Client: The target is a transglutaminase-like domain-containing protein from an Alphaproteobacteria bacterium.

Target sequence: MPVQPTIGRMSLSEAQAYLNGGLVGLDVFQLREGVPPISEALRSGRLRYERRDEEEHWKNIREIWADGFGDCEDLASAIAAELIFFRGHRAELRLFRVRPGLVHAVAVDLTTGEVYDPSRTGGMGAP

Starting nanobody: EVQLVESGGGLVQAGGSLRLSCVASGIISDNPVMAWYRQPPGNERDWVATIFYDDGIYADSVKGRFTVSRDNAKNTLYLQMNSLEPEDTATYYCWDTDNKIWGQGTLVTVSS

Predicted starting complex, target first:
């Protein structure tokens, strides 16, 4: 697996840039190679949202399938990649601070304005 | 049960400014994801801006000219529109993503 930067040493803006420039791009590549999209599986409960605050590794789509779950960054990156690859839309991951010590990630469809929040419902990630 | 009412539209000269308001009433979720859309005459509804928490996200056509914000104490969503152009002429709608509710719209006409 590729080496990722240490999460705790980046600003929020730097982490967002890294995820959009790296992980989202890798997820698009994996979708192009035939790795199944996660949106339907997340909606159906076959894949789960799980918060793992101590984890220093962001999962790509293959890893999400292998583990059966992802956190908000993992899932939002995958959803953004699906919007890019299957819909041809401009899309990205956006990070924001919910409160001190808590960061959340969503996928944003920049073509339609839709926001996909992996934590709000199990089916939220299915366009 | 949630209702959205837009206001602030009107006639303005190109280069001018307007501020739109959208007042939400009823049972409102904490920090709702809200958006502005617009429908130009005879055309489909287009996305303008989305807000979640304090972060605004903008369509390319309005970036740098429009600012979305909100006042949670008043349950009001705002759209500040600067440097208006005739192509901004449209009925502007506010949208509550969680409840999937549209407001009635407010007309903005930008004259040359």
């Amino acid at each position: 697996m590729p080496v990722q930067p240490t999460i705790g040493r980046m600003s929020l803006s730097e982490a967002q840039a890294y995820l959009n420039g790296g992980l989202v791009g890798l997820d698009v590549f994996q979708l192009r190679e035939g790795v199944p999209p996660i949106s339907e599986a997340l909606r159906s409960g076959r894949l789960r949202y799980e918060r793992r605050d101590e984890e220093e590794h962001w999962k790509n789509i293959r890893e999400i399938w292998a583990d059966g779950f992802g956190d908000c960054e993992d899932l939002a990156s995958a959803i953004a990649a699906e919007l890019i690859f299957f819909r041809g839309h401009r899309a990205e991951l956006r990070l924001f601070r919910v409160r001190p010590g808590l960061v959340h990630a969503v996928a944003v469809d920049l073509t339609t304005g839709e926001v996909y929040d992996p934590s709000r419902t199990g089916g939220m990630g299915a366009p | 049960e949630v209702q959205l009412v837009e206001s602030g539209g009107g006639l303005v000269q190109a280069g001018g400014s307007l501020r739109l308001s959208c007042v939400a009433s009823g049972i409102i979720s904490d920090n709702p994801v809200m958006a502005w859309y617009r429908q130009p005459p005879g055309n489909e509804r287009d996305w303008v801006a989305t807000i979640f928490y304090d972060d605004g996200i903008y369509a390319d056509s309005v970036k740098g000219r429009f600012t979305v914000s909100r006042d949670n104490a008043k349950n009001t969503l705002y759209l500040q529109m600067n440097s208006l152009e005739p192509e901004d002429t449209a009925t502007y709608y506010c949208w509550d993503t969680d409840n999937k509710i549209w407001g009635q719209g407010t007309l903005v006409t930008v004259s040359s």

Consultant: All the structures and binding outcomes we discuss are computed, not measured.

Client: Numbering sequentially along each chain, what happens with the nanobody replacements I57E in CDR2 and D98Y in CDR3?

Consultant: Predicted affinity decreases sharply. In the starting design, I57 rests against the target's V108, and D98 forms a salt bridge with the target's R120. This candidate has no reliable pose. Putting charge beside a valine and removing an ion pair could both be costly, but their effects can't be separated here.

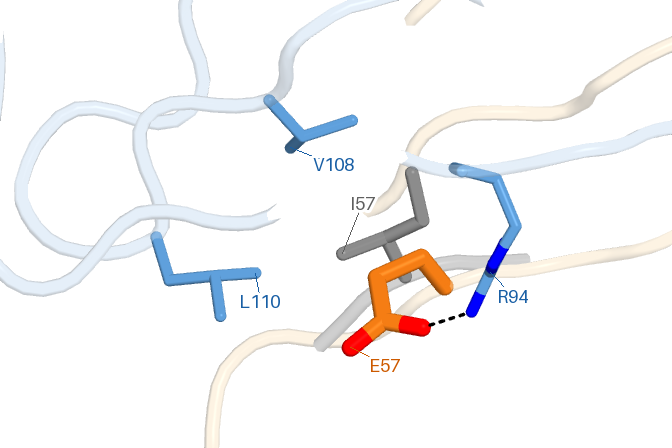
I57E near the target's R94, V108 and L110, with the old side chain gray, the new one orange and target residues blue. Throughout, dashed lines are the polar contacts of just the one model drawn; some don't hold up in repeat predictions, and the text doesn't count them.

Client: What about Y53M, in CDR2?

Consultant: Predicted binding is essentially unchanged. Tyrosine lies against the target's F96 and V98, and methionine reaches the same residues. A flexible, nonpolar chain seems able to stand in for the ring in this setting. The starting design remains the incumbent.

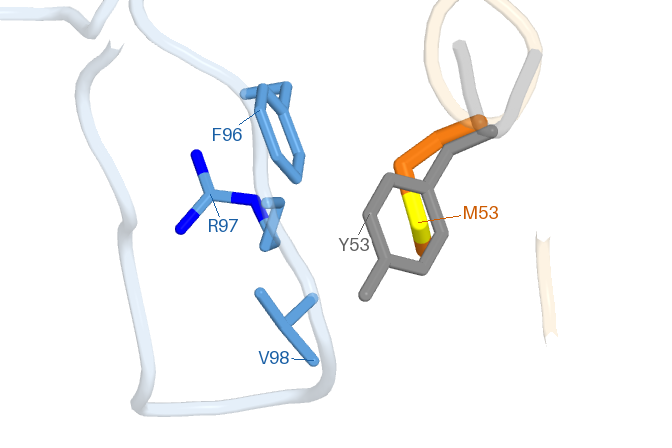
Y53M with the target's F96, R97 and V98.

Client: And V33M, in CDR1?

Consultant: The modelled interaction gets weaker. Both side chains touch the target's V115, so the contacts don't explain the drop. Possibly a compact, branched residue fits better than a long, mobile one.

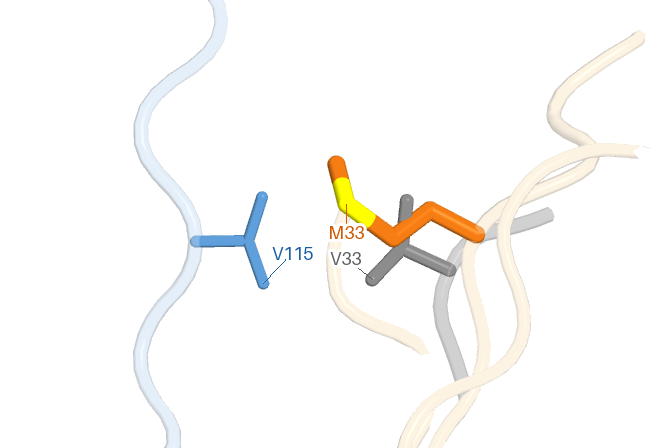
V33M beside the target's V115.

Client: How does F52E, in CDR2, fare?

Consultant: It is predicted to weaken binding greatly. The phenylalanine sits on a hydrophobic patch formed by the target's F96, V106 and V115, while the glutamate candidate finds no dependable placement. Burying a carboxylate there would probably strip away its water with little in return.

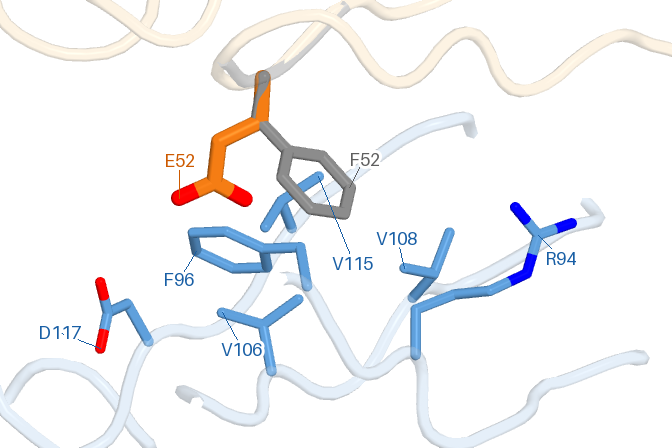
F52E laid onto the earlier design's pose, with the target's R94, F96, V106, V108, V115 and D117.

Client: Suppose F52M and Y53R go in together?

Consultant: The predicted effect is strongly negative. The original rings cover the target's F96, V98, V106 and V115, and with both replaced the binding position becomes uncertain. Losing aromatic surface and adding charge to a nonpolar patch are both plausible causes.

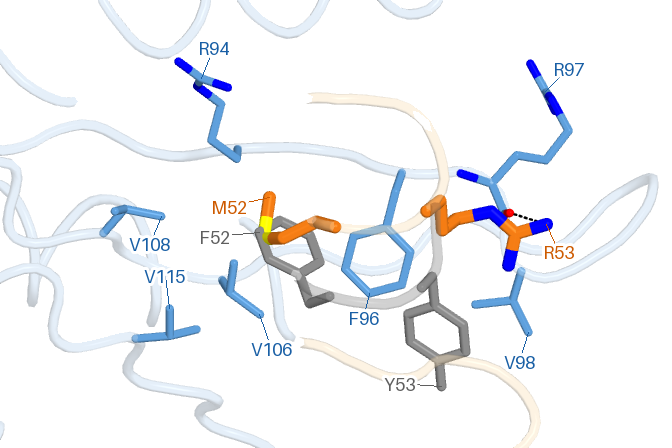
F52M and Y53R among the target's R94, F96, R97, V98, V106, V108 and V115.

Client: What does F52L do?

Consultant: Predicted affinity stays about the same. Leucine gives up the contact with the target's F96 but keeps V106 and V115. Set beside the glutamate result, this suggests that nonpolar character matters more here than the ring itself. The incumbent stays.

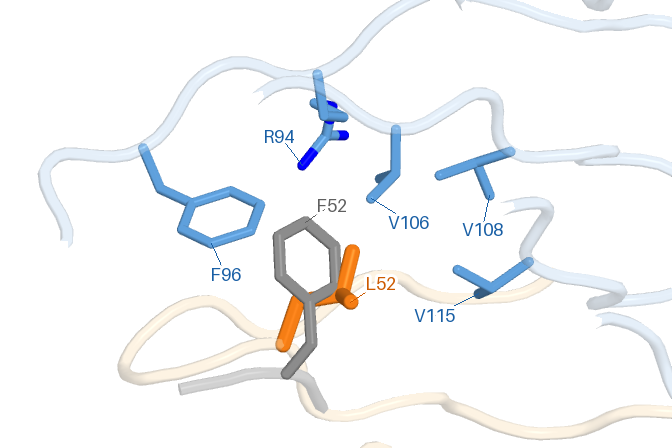
F52L with the target's R94, F96, V106, V108 and V115.

Client: And T50Y, also in CDR2?

Consultant: Predicted binding is greatly reduced. Threonine hydrogen-bonds to the backbone of the target's G113, whereas the tyrosine candidate has no trustworthy pose. A short side chain reaching the target's backbone implies a close approach, which a large ring probably obstructs.

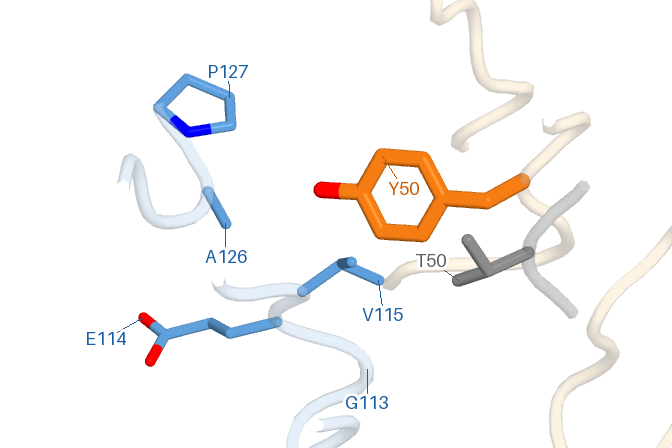
T50Y near the target's G113, E114, V115, A126 and P127.

Client: What comes of I57Y?

Consultant: The modelled interaction gets much weaker. Isoleucine meets the target's V108, but with tyrosine the complex cannot be placed with confidence. The site may suit a compact aliphatic group better than a broad ring with a polar tip.

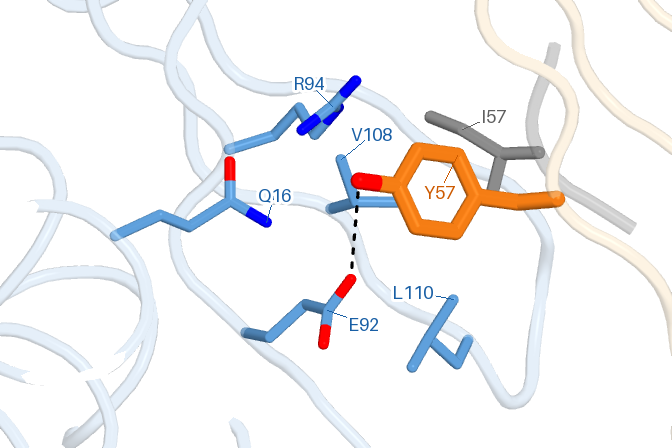
I57Y with the target's Q16, E92, R94, V108 and L110.

Client: And I57D?

Consultant: Predicted affinity decreases steeply. Again no convincing pose emerges to succeed the one with isoleucine against the target's V108. Aspartate is short and charged, a poor partner for valine. Together with the tyrosine result, this suggests that position 57 needs both the right shape and a nonpolar surface.

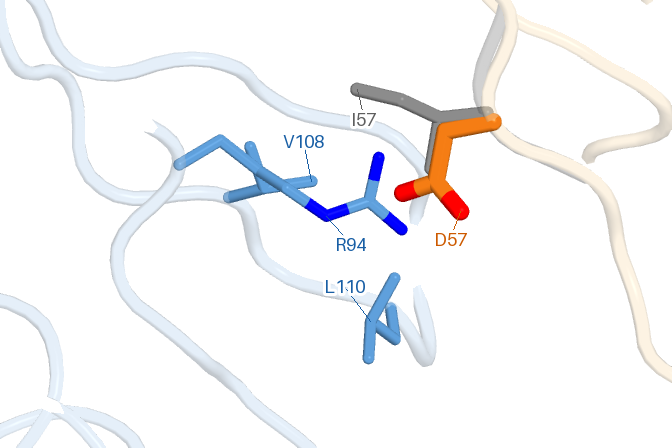
I57D laid onto the earlier design's pose, near the target's R94, V108 and L110.

Client: How about S29D with V33I, both in CDR1?

Consultant: Predicted binding is improved, and this candidate becomes the incumbent. Position 29 has no lasting target contact before or after, and isoleucine at 33 touches the target's V115 as valine does. Elsewhere, the nanobody's N31 backbone gains a hydrogen bond to the target's R120, its Y53 reaches H104, and its I57 reaches G113. In the framework, Y37 loses its hydrogen bond to the target's T112 backbone, and W47 loses contact with the target's L110. The nanobody seems to settle a little differently, though neither replacement can be credited alone.

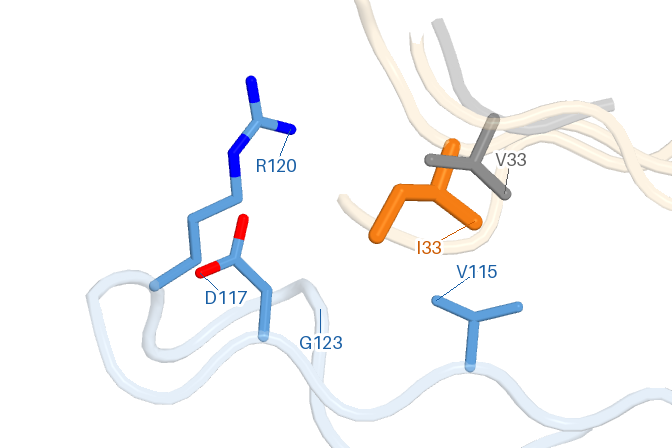
V33I with the target's V115, D117, R120 and G123.

Client: From there, what do D29F and P32Q in CDR1 do?

Consultant: Their predicted effect is heavily negative. The nanobody's P32 only grazes the target's R120, and neither new residue holds a contact. Its W47 regains the target's L110 and its I57 reaches R94, but its I33 leaves V115. Hydrogen bonds also go, from the nanobody's D30 backbone to R120 and from its T50 to the G113 backbone. Proline may help hold the loop's shape, although the pairing leaves the cause open.

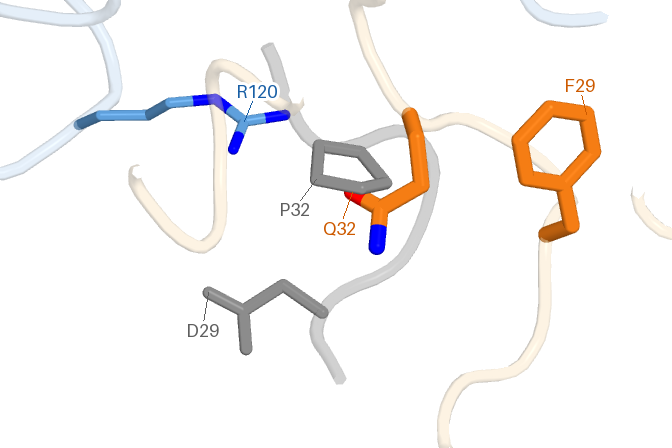
P32Q and D29F, with the target's R120.

Client: What about T97S, in CDR3?

Consultant: Predicted affinity increases markedly, making this the new incumbent. Threonine just brushes the target's G123 and G125, and serine just brushes E114, so direct contacts explain little. The nanobody's Y37 recovers its hydrogen bond to the target's T112 backbone and its W47 again meets L110, while its D30 backbone loses the bond to R120. Removing a methyl group may let the framework seat more snugly.

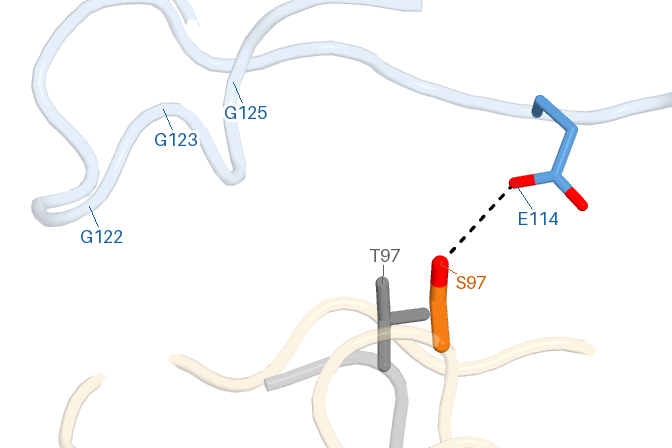
T97S near the target's E114, G122, G123 and G125.

Client: And T50K on that design?

Consultant: It is predicted to weaken binding severely. Threonine bonds to the target's G113 backbone and touches V115. Lysine keeps the bond, lies against G113 and adds a salt bridge to the target's E114, but leaves V115, which the nanobody's I57 now touches. The nanobody's Y37 also loses its bond to the target's T112. As with tyrosine, the likely trouble is size in a tight space, and a new ion pair doesn't compensate.

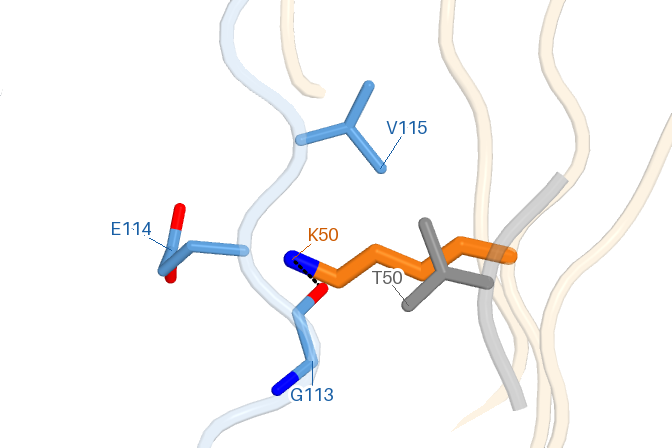
T50K with the target's G113, E114 and V115.

Client: What happens with Y53G?

Consultant: Predicted binding is reduced by a wide margin. In the incumbent, Y53 lies against the target's F96, V98 and H104 and hydrogen-bonds to D117. Glycine keeps only a faint touch on F96. The nanobody's N31 and I33 also lose the target's R120, and its Y37 loses the bond to T112. The tyrosine appears to steady the interface well beyond its own patch.

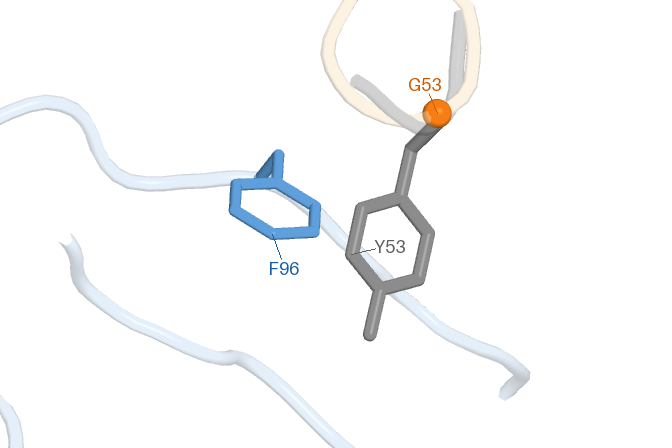
Y53G near the target's F96, with the old binder laid onto the new pose.

Client: How does D55E, in CDR2, turn out?

Consultant: The modelled interaction gets stronger, so this candidate takes over as incumbent. Aspartate scarcely reaches the target's L95 and F96. Glutamate forms a salt bridge with the target's R94 and rests against F96. The charge is the same, so the extra methylene probably supplies the reach needed to pair with the arginine.

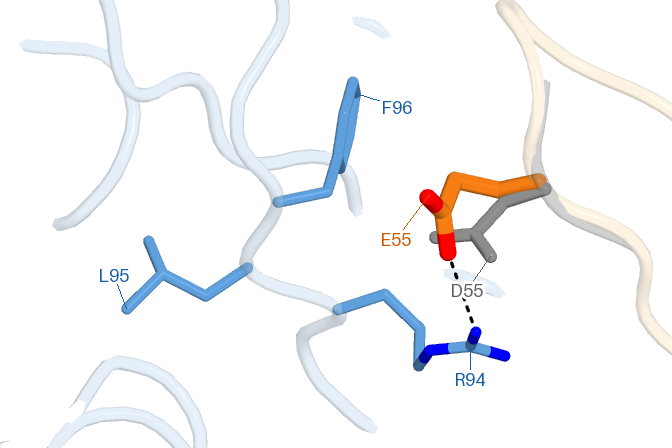
D55E with the target's R94, L95 and F96.

Client: And Y53L together with G56T, both in CDR2?

Consultant: Predicted affinity decreases substantially. Leucine keeps the target's F96 but loses V98, H104 and the hydrogen bond to D117. Position 56 only skims the target's R94, as glycine or threonine. The nanobody's N31, T50 and I57 also lose the target's R120, V115 and L110, respectively. Leucine may cover too little surface, or the loop may need glycine's flexibility; this candidate can't distinguish the two.

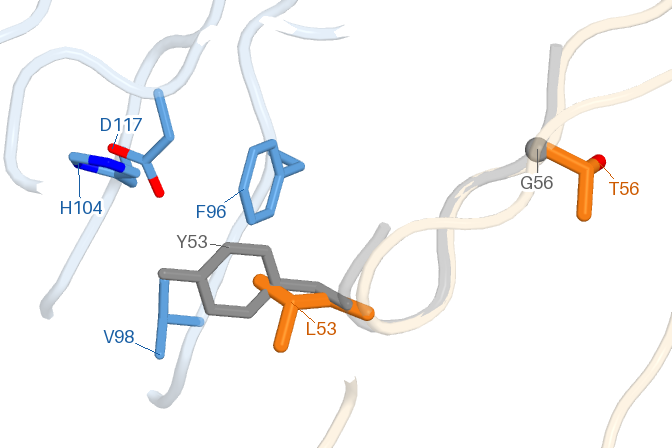
Y53L and G56T, with the target's F96, V98, H104 and D117.

Client: What do F52M and Y53R do on the present incumbent?

Consultant: The predicted effect is again strongly negative, though this time there is a pose to read. Methionine keeps the target's R94, F96 and V106 but lacks phenylalanine's contacts with V108 and V115. Arginine keeps F96 and V98 and bonds to the V98 backbone, but gives up H104 and D117. The nanobody's I33, T50 and E55 also lose their hold on the target's R120, V115 and F96, respectively. Thinner coverage of the hydrophobic patch is a plausible reason, without singling out either replacement.

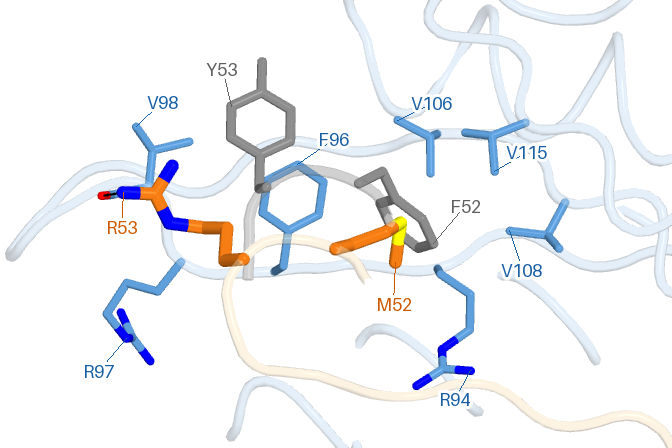
F52M and Y53R beside the target's R94, F96, R97, V98, V106, V108 and V115.

Client: And Y53W?

Consultant: The modelled interaction gets far weaker. Tryptophan makes no persistent target contact, so tyrosine's packing against the target's F96, V98 and H104 is lost, along with its bond to D117. The larger ring system probably cannot fit where tyrosine does.

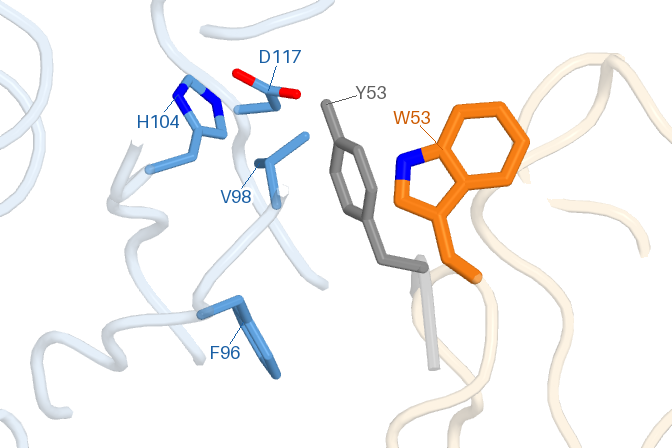
Y53W with the target's F96, V98, H104 and D117.

Client: Which design comes out best overall?

Consultant: The one carrying S29D, V33I, D55E and T97S. Its predicted binding is greatly improved over the start, and its interface is modelled with confidence.

Final nanobody: EVQLVESGGGLVQAGGSLRLSCVASGIIDDNPIMAWYRQPPGNERDWVATIFYDEGIYADSVKGRFTVSRDNAKNTLYLQMNSLEPEDTATYYCWDSDNKIWGQGTLVTVSS

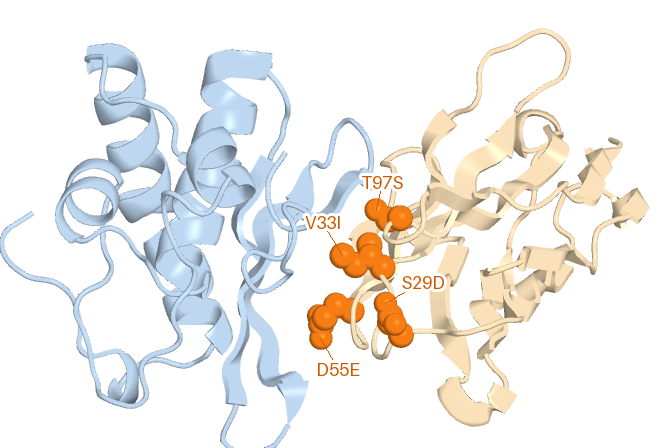
The whole final complex, with the target pale blue, the nanobody pale orange and side chains that differ from the start as orange spheres.

Client: So what does this target want from a binder?

Consultant: The predictions favor close nonpolar coverage of its strand residues F96, V98, V106, V108 and V115, mostly by CDR2. On the nanobody, that means phenylalanine at 52, tyrosine at 53 and isoleucine at 57. Leucine at 52 and methionine at 53 are each tolerated in the starting design, though tyrosine also offers a hydrogen bond to the target's D117. A branched residue at 33, valine or isoleucine, suits the target's V115.

They also favor a close approach to the target's backbone, with the nanobody's T50 bonding to G113, its Y37 bonding to T112, and its W47 lying over L110, T112 and G113. Serine is preferred to threonine at nanobody position 97. Around this core, acidic side chains meet the target's arginines: the nanobody's E55 pairs with R94, its D60 with R90, and its D98 with R120, which the N31 backbone also bonds to.

The predictions argue against acidic residues at nanobody positions 52 and 57, tyrosine at 57, large side chains at 50, methionine at 33, and either glycine or tryptophan at 53. They favor added charge where it reaches a partner while leaving the nonpolar packing intact.